Client: My target is a DUF5678 domain-containing protein from Thermoproteaceae: MEGLEELIRRAVIKYMDVKKHGGKVFVIWNNEVKEFTDIASARKNALSMPGITIIIQVPTKDEADESFTRFLRVMS

My starting design is this nanobody: QLQLVESGGGLVQAGGSMRLSCAASGTISDYAMGWHRQAPGKQRELVAKISTFIFIYDDSVKGRFTISRDNTKNTVYLQMNSLKVEDTAVYYCAAARRLGGEYDYWGQGTQVTVSS

Co-folded model of the target and the binder:
Amino acid sequence: MEGLEELIRRAVIKYMDVKKHGGKVFVIWNNEVKEFTDIASARKNALSMPGITIIIQVPTKDEADESFTRFLRVMS
Amino acid sequence: QLQLVESGGGLVQAGGSMRLSCAASGTISDYAMGWHRQAPGKQRELVAKISTFIFIYDDSVKGRFTISRDNTKNTVYLQMNSLKVEDTAVYYCAAARRLGGEYDYWGQGTQVTVSS
């Protein structure tokens, strides 16, 4: 059975991609994923879902900097 | 070595609000920070977790609790609203170098008691 740690890692690898998904927000629960363009919509949708919810904010290219690079390195 | 110290706990009436703080002895910007809680006779459970780009909330606190952080003060917060007796627990701050990894550092905990 996949644990929370592995679910988070796979989600980051798949969705935290500035070129493909810059500026998008993803809500992940029960192995399902929904895409949003803003955090408010994502949070509202997440409240209607059962269980633990992971919200991923992907930076735009202008927002991606050294802190984002460090974040990706520690997730690997 | 990162040291974490929780504060802000205490006694609060049901329906009330409380804000917990976790002061870190060093830079937290590269850590994933989390709040966990343990009620008497229960296992420690995740409450919320934050990194620069990811937020995680347990189902039991969604809509009522908000995790946040201030990297300039090396402090993580847990804003708790609409408190219930079931929220009574010791709340622990924790830090991990990897979001999906084991926590490397834990605080000593702060007691939150919600009375009816």
């Amino acid at each position: 059975m996949e644990g929370l740690e592995e679910l988070i890692r796979r989600a980051v690898i798949k969705y935290m991609d500035v070129k493909k998904h810059g500026g998008k927000v993803f809500v992940i629960w029960n192995n399902e994923v929904k895409e949003f363009t803003d955090i408010a919509s994502a949070r509202k949708n997440a409240l209607s879902m059962p269980g633990i919810t992971i919200i991923i904010q992907v930076p735009t290219k202008d927002e991606a900097d050294e802190s984002f690079t460090r974040f990706l390195r520690v997730m690997s | 070595q990162l040291q974490l110290v929780e504060s802000g706990g205490g006694l609060v009436q049901a329906g009330g609000s409380m804000r917990l703080s976790c002061a870190a002895s060093g830079t937290i910007s590269d850590y994933a920070m989390g709040w966990h809680r343990q009620a008497p006779g229960k296992q420690r459970e995740l409450v919320a977790k934050i990194s620069t780009f990811i937020f995680i909330y347990d189902d039991s606190v969604k809509g009522r609790f908000t995790i946040s952080r201030d990297n300039t003060k090396n402090t993580v917060y847990l804003q708790m609203n609409s408190l219930k007796v079931e929220d009574t627990a010791v709340y622990y701050c924790a830090a991990a170098r990897r979001l999906g990894g084991e926590y490397d550092y834990w605080g000593q905990g702060t007691q939150v008691t919600v009375s009816s």

How does it sit?

Consultant: The structures and binding effects here are computed predictions, not measurements. Numbering runs sequentially along each chain. The binder's CDR2 lies along a target strand, with Phe53, Phe55 and Tyr57 making backbone hydrogen bonds to target Gln57, Ile55 and Thr53. In CDR1, Asp30 forms a salt bridge with target Arg70, and in CDR3, Leu99 rests against target Ile8 and Met75. Framework Asp59 and Lys62 hold the target loop around Gly51.

Client: Binder Phe53 nestles among target Met16, Pro59, Phe68 and Phe71. Does F53M make this a better binder?

Consultant: No, a worse one is predicted, with no reliable placement on the target. A flexible methionine probably cannot replace a flat ring among those aromatic neighbours.

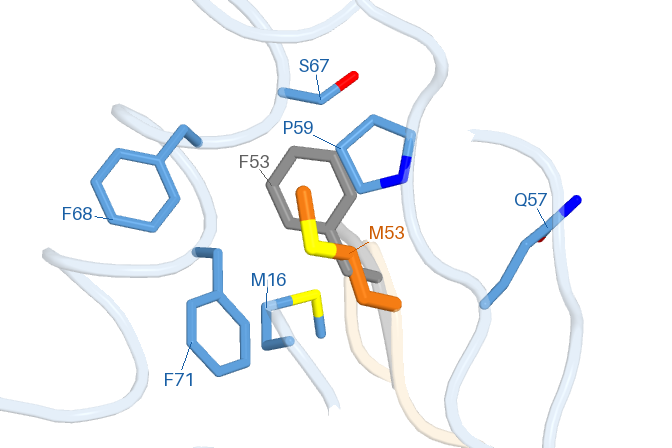
F53M beside target Met16, Pro59, Phe68 and Phe71, with the old side chain gray, the new one orange and target residues blue. These views use one predicted model apiece and draw its polar contacts as dashes; only those that persist from model to model count as bonds in the text.

Client: Binder Ile56 contacts target Ile8 and Ile54, while Gly101 grazes target Glu5. How would you classify I56L with G101N: enhancing, neutral or detrimental?

Consultant: Detrimental to predicted affinity. The docking becomes uncertain. Leucine's different branching may fit the hydrophobic patch poorly, but either mutation could be responsible.

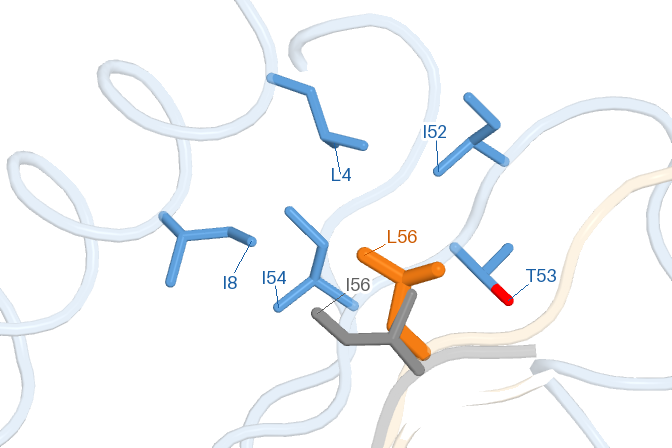
I56L near target Leu4, Ile8, Ile52 and Ile54.

Client: Binder Ile54 lies against target Ile56 and Phe71, and Arg98 brushes target Val74 and Ser76. Does binding get worse or better with I54P plus R98H?

Consultant: Far worse, the prediction says, and no convincing complex emerges. Proline restricts the backbone and could distort the CDR2 strand, though its effect isn't isolated.

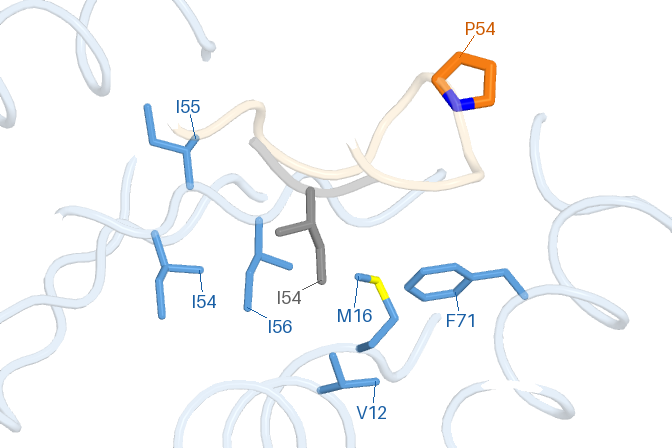
I54P, overlaid on the earlier design's pose, near target Ile56 and Phe71.

Client: Is R98G alone, removing that light touch on target Val74 and Ser76, likely to make the binder stickier?

Consultant: No, it is predicted to be less sticky, with its position unresolved. Such sparse contacts don't explain the loss; glycine may make CDR3 too flexible.

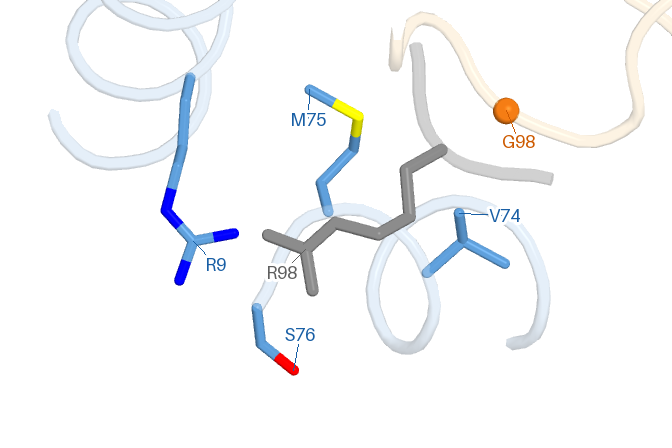
R98G near target Val74, Met75 and Ser76.

Client: R98K with G101I changes the binder's fringe beside target Val74, Ser76 and Glu5. Does this mutant show enhanced affinity?

Consultant: No, computed affinity is diminished, and the binding mode is unclear. Keeping the positive charge isn't enough in this pair, although the bulky isoleucine could be the problem.

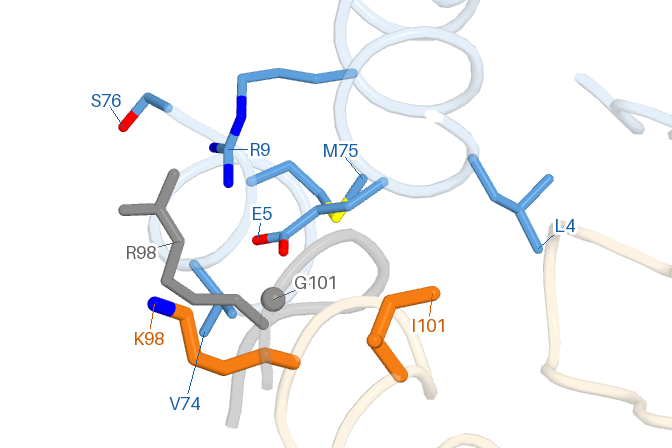
R98K and G101I near target Glu5, Arg9, Val74 and Ser76.

Client: Binder Asp30 pairs with target Arg70, while Arg98 skims the target's tail. Does binding survive D30Q with R98F intact?

Consultant: No, it weakens in the prediction, leaving no dependable pose. Neutral glutamine cannot keep the salt bridge, which may contribute. The starting sequence remains the working design.

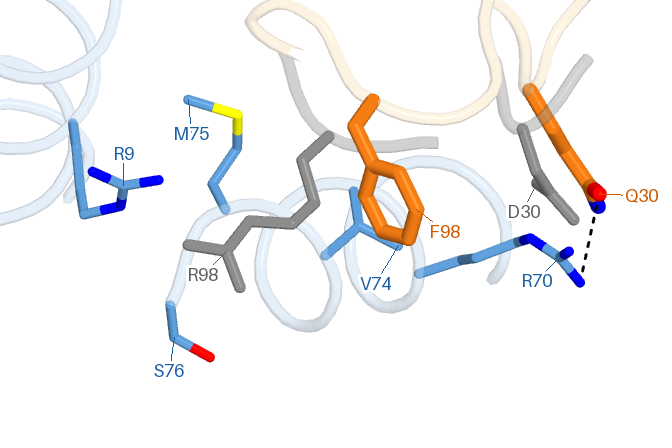
D30Q and R98F with target Arg70, Val74 and Ser76.

Client: Binder Phe55 meets target Ile55 through both packing and a backbone bond. Does F55W make a better binder?

Consultant: Yes, a far better one is predicted, and it becomes the working design. Trp55 keeps those contacts and also reaches target Ile39 and Gln57. Its larger ring probably helps by covering the surface between the target's strand and helix.

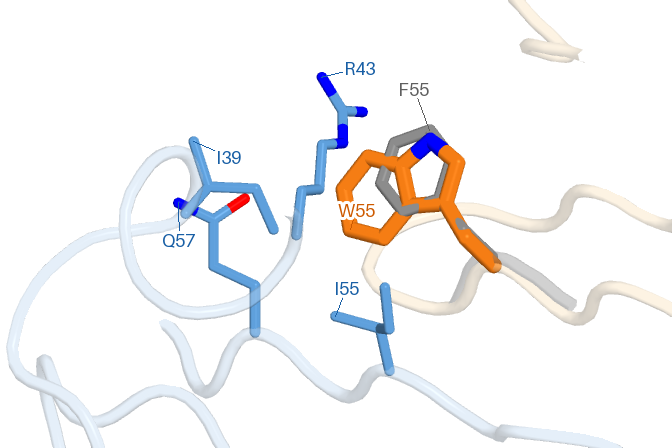
F55W with target Ile39, Arg43, Ile55 and Gln57.

Client: Binder Trp55 now spans target Ile39, Ile55 and Gln57, and Ser29 just reaches target Arg70. Is S29G with W55Y enhancing, neutral or detrimental?

Consultant: Detrimental, as modelled. Tyr55 keeps the backbone bond but loses the packing. Binder Gly29 has no lasting contact, and Asp30 no longer packs against target Arg70. The smaller ring is a plausible cause, but both sites lose something.

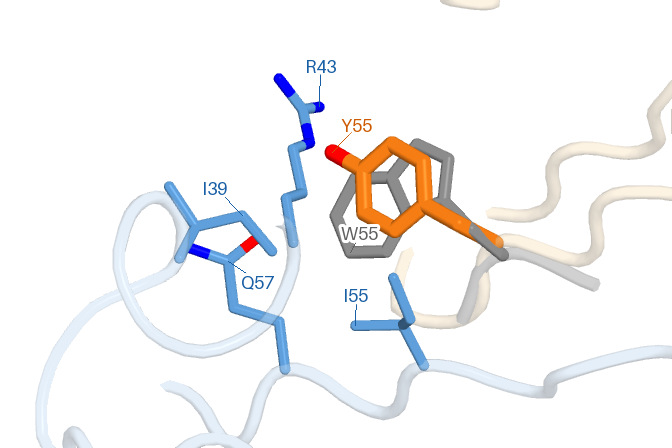
W55Y with target Ile39, Ile55 and Gln57.

Client: D30E with W55S changes both the partner of target Arg70 and the ring over target Ile39. Worse or better?

Consultant: Far worse in predicted binding, with no trustworthy placement. Serine is presumably too small and polar to cover that surface, and the longer glutamate may add a cost.

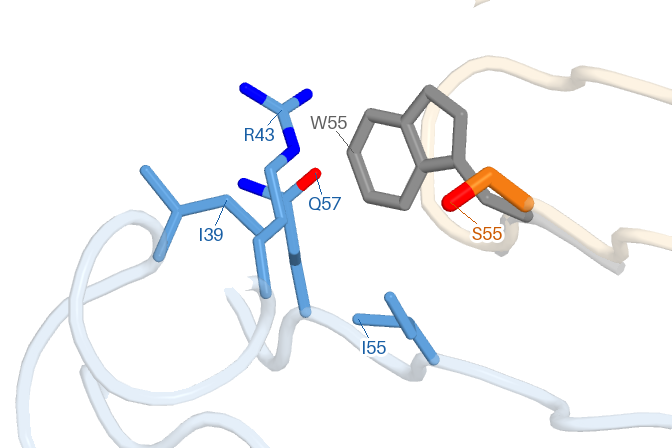
W55S with target Ile39, Ile55 and Gln57.

Client: Binder Tyr57 pairs its backbone with target Thr53. Is Y57L likely to be stickier?

Consultant: No, it is expected to be far less sticky, and the docking is uncertain. The backbone bond doesn't explain this, since leucine could make it too. Perhaps tyrosine supports the strand better.

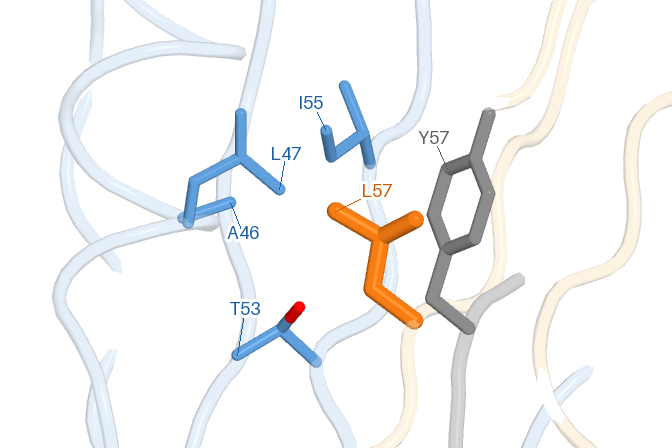
Y57L near target Ala46, Leu47, Thr53 and Ile55.

Client: Binder Ile54 now touches target Met16 and Phe71, and Gly100 grazes target Glu5. Does I54Y with G100S show enhanced affinity over the working design?

Consultant: No, predicted affinity is greatly diminished, without a well-defined complex. Tyrosine may be too large for that hydrophobic spot, though two things change at once.

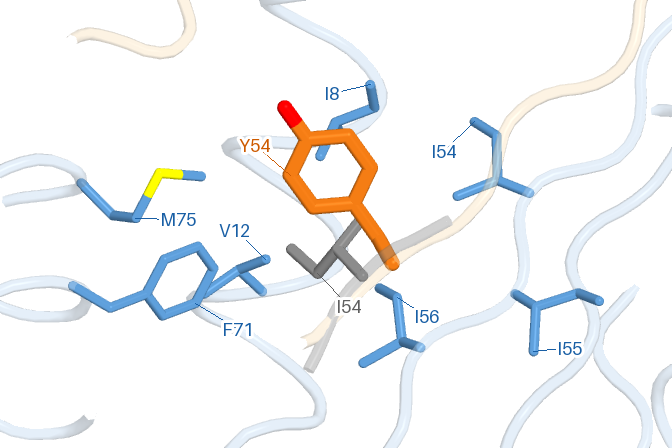
I54Y among target Val12, Ile56, Phe71 and Met75.

Client: Binder Ile54 and Ile56 together cover target Met16, Phe71, Ile8 and Ile54. Does binding survive I54N with I56L intact?

Consultant: No, modelled binding weakens sharply, and no reliable arrangement remains. Burying a polar asparagine is probably costly, and the leucine may contribute.

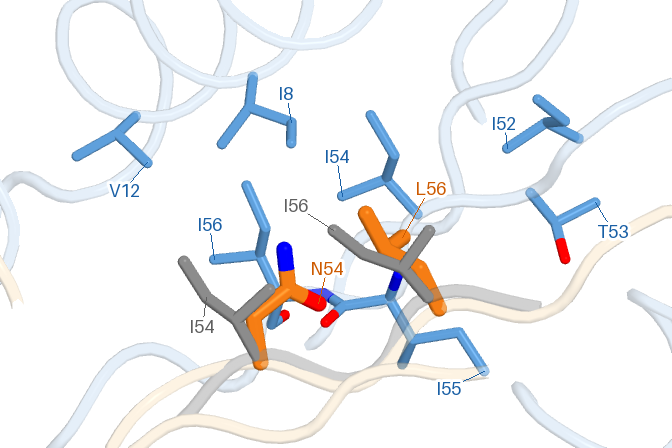
I54N and I56L, overlaid on the earlier design's pose, near target Ile8, Ile54 and Ile56.

Client: Binder Thr52 leans on target Phe71, and Gly100 hardly reaches target Glu5. Does T52D with G100S make a better binder?

Consultant: Yes, by prediction it does, and both join Trp55 in the working design. Asp52 forms a salt bridge with target Arg70, Ser100 settles against target Glu5, and binder Phe53 gains contact with target Met16. A second acid beside that arginine plausibly helps, but the serine may share the credit.

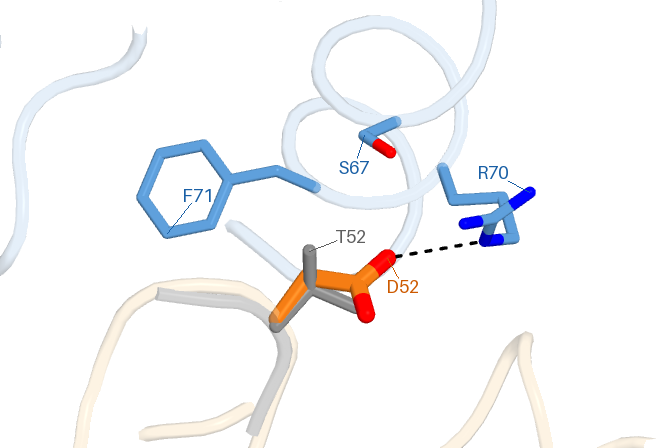
T52D with target Ser67, Arg70 and Phe71.

Client: Binder Trp55 covers target Ile39, Ile55 and Gln57, and Ser100 meets target Glu5. How would you classify reverting both, with W55F and S100G?

Consultant: Strongly detrimental to computed affinity. Phe55 keeps the backbone bond but packs only against target Ile39, Gly100 makes just glancing contacts, and binder Asp52 loses its salt bridge. A new bridge from binder Arg98 to target Glu5 apparently doesn't compensate. This fits the earlier gain from tryptophan alone.

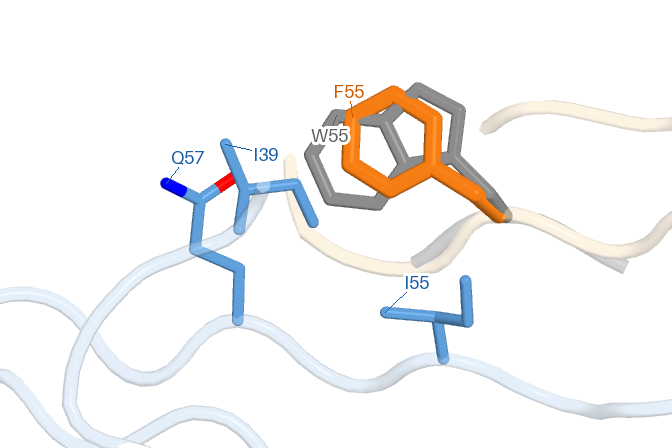
W55F with target Ile39, Ile55 and Gln57.

Client: Binder Arg98 now rests on target Ser76, while Gly101 still skims target Glu5. Does binding get worse or better with R98S and G101S?

Consultant: Worse, according to the prediction. Both serines touch the target only lightly, and binder Leu99 loses a backbone hydrogen bond to target Val74. Arginine may help position CDR3, though replacing glycine could also shift the loop.

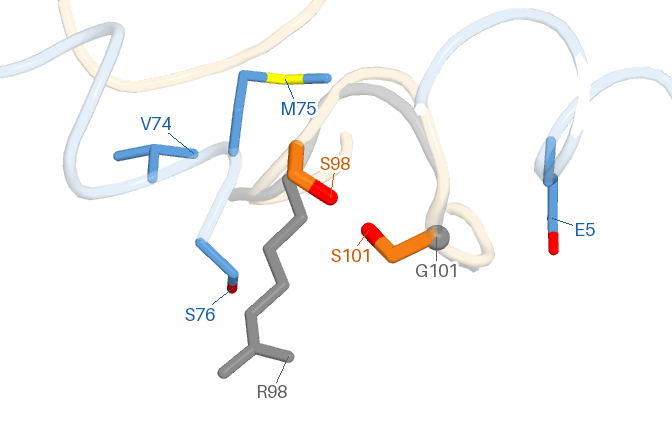
R98S and G101S near target Glu5, Val74, Met75 and Ser76.

Client: Binder Ser51 brushes target Phe71, and Phe53 sits among target Met16, Pro59, Ser67, Phe68 and Phe71. Is S51L with F53Y likely to be stickier?

Consultant: Yes, far stickier in the prediction, so both enter the working design. Tyr53 retains the ring contacts and adds hydrogen bonds to target Ser67 and the backbone of Phe68. Leu51 only grazes target Val74 and Met75. Binder Lys49 gains a salt bridge to target Glu5, while Ser100 loses its packing there. An aromatic ring with a satisfied hydroxyl is an attractive explanation, but tyrosine isn't tested alone.

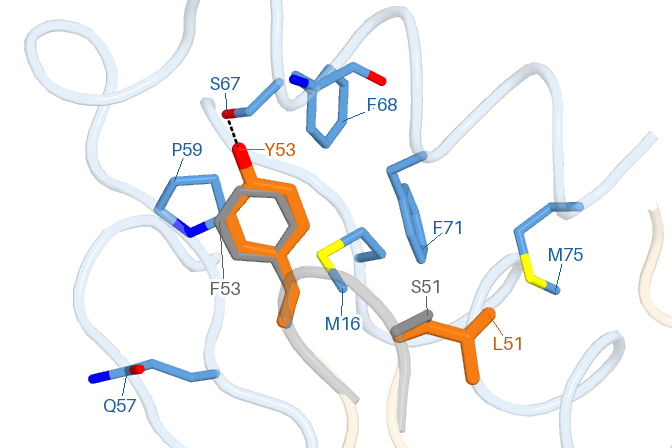
F53Y and S51L with target Ser67, Phe68, Phe71 and Met75.

Client: Binder Asp58 lightly touches target Ile52, and Arg98 now hydrogen-bonds to target Ser76. Does D58Y with R98T show enhanced affinity over the working design?

Consultant: No, predicted affinity is much diminished. Tyr58 gains packing against target Ile52, but Thr98 has no stable contact. Binder Lys49 loses its salt bridge, Tyr53 its bond to target Ser67, and binder Ile54 its packing on target Ile56. Extra contact at one end of CDR2 seems not to repay these losses.

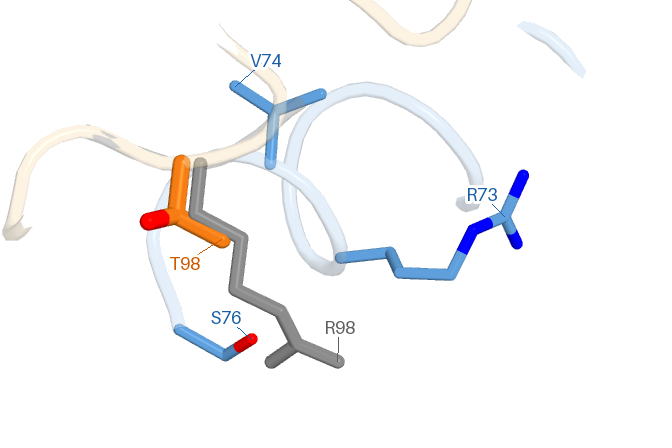
R98T near target Arg73, Val74 and Ser76.

Client: Which design comes out best overall?

Consultant: The one carrying S51L, T52D, F53Y, F55W and G100S, predicted to bind far better than the start: QLQLVESGGGLVQAGGSMRLSCAASGTISDYAMGWHRQAPGKQRELVAKILDYIWIYDDSVKGRFTISRDNTKNTVYLQMNSLKVEDTAVYYCAAARRLSGEYDYWGQGTQVTVSS

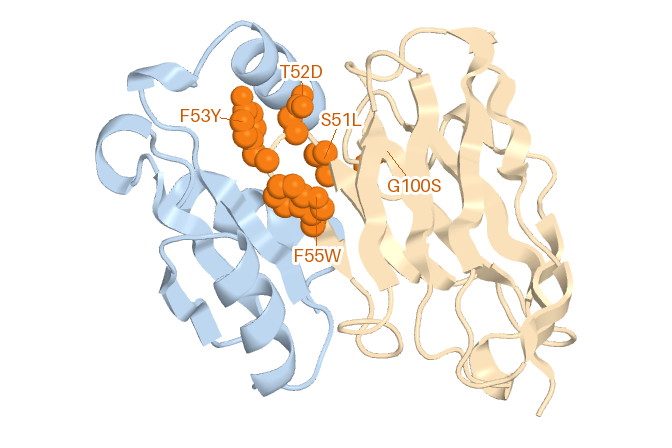
The final complex, with the target pale blue, the binder pale orange and side chains that differ from the start as orange spheres.

Client: So what does this target want from a binder?

Consultant: The predictions favor a CDR2 strand paired with the target's strand and lined with well-fitting hydrophobic side chains. The clearest preference is tryptophan at binder position 55, spanning target Ile39, Ile55 and Gln57. They also favor an aromatic ring at 53, where tyrosine adds hydrogen bonds, and keeping Tyr57. Isoleucines at 54 and 56 look worth preserving, though that evidence comes from paired mutations.

Around this core, the favored design matches charges: binder Asp30 and Asp52 meet target Arg70, and binder Lys49 meets target Glu5. Binder Arg98 and Leu99 hold the target's tail, while framework Asp59 and Lys62 hold its loop. The separate value of binder Leu51 and Ser100 is unknown.

The predictions argue against shrinking binder residue 55, removing the rings at 53 or 57, or putting proline, a polar group or a large ring at 54. Be cautious with light contacts too: every mutant replacing binder Arg98 or Gly101 fares worse, although only Arg98 is changed alone.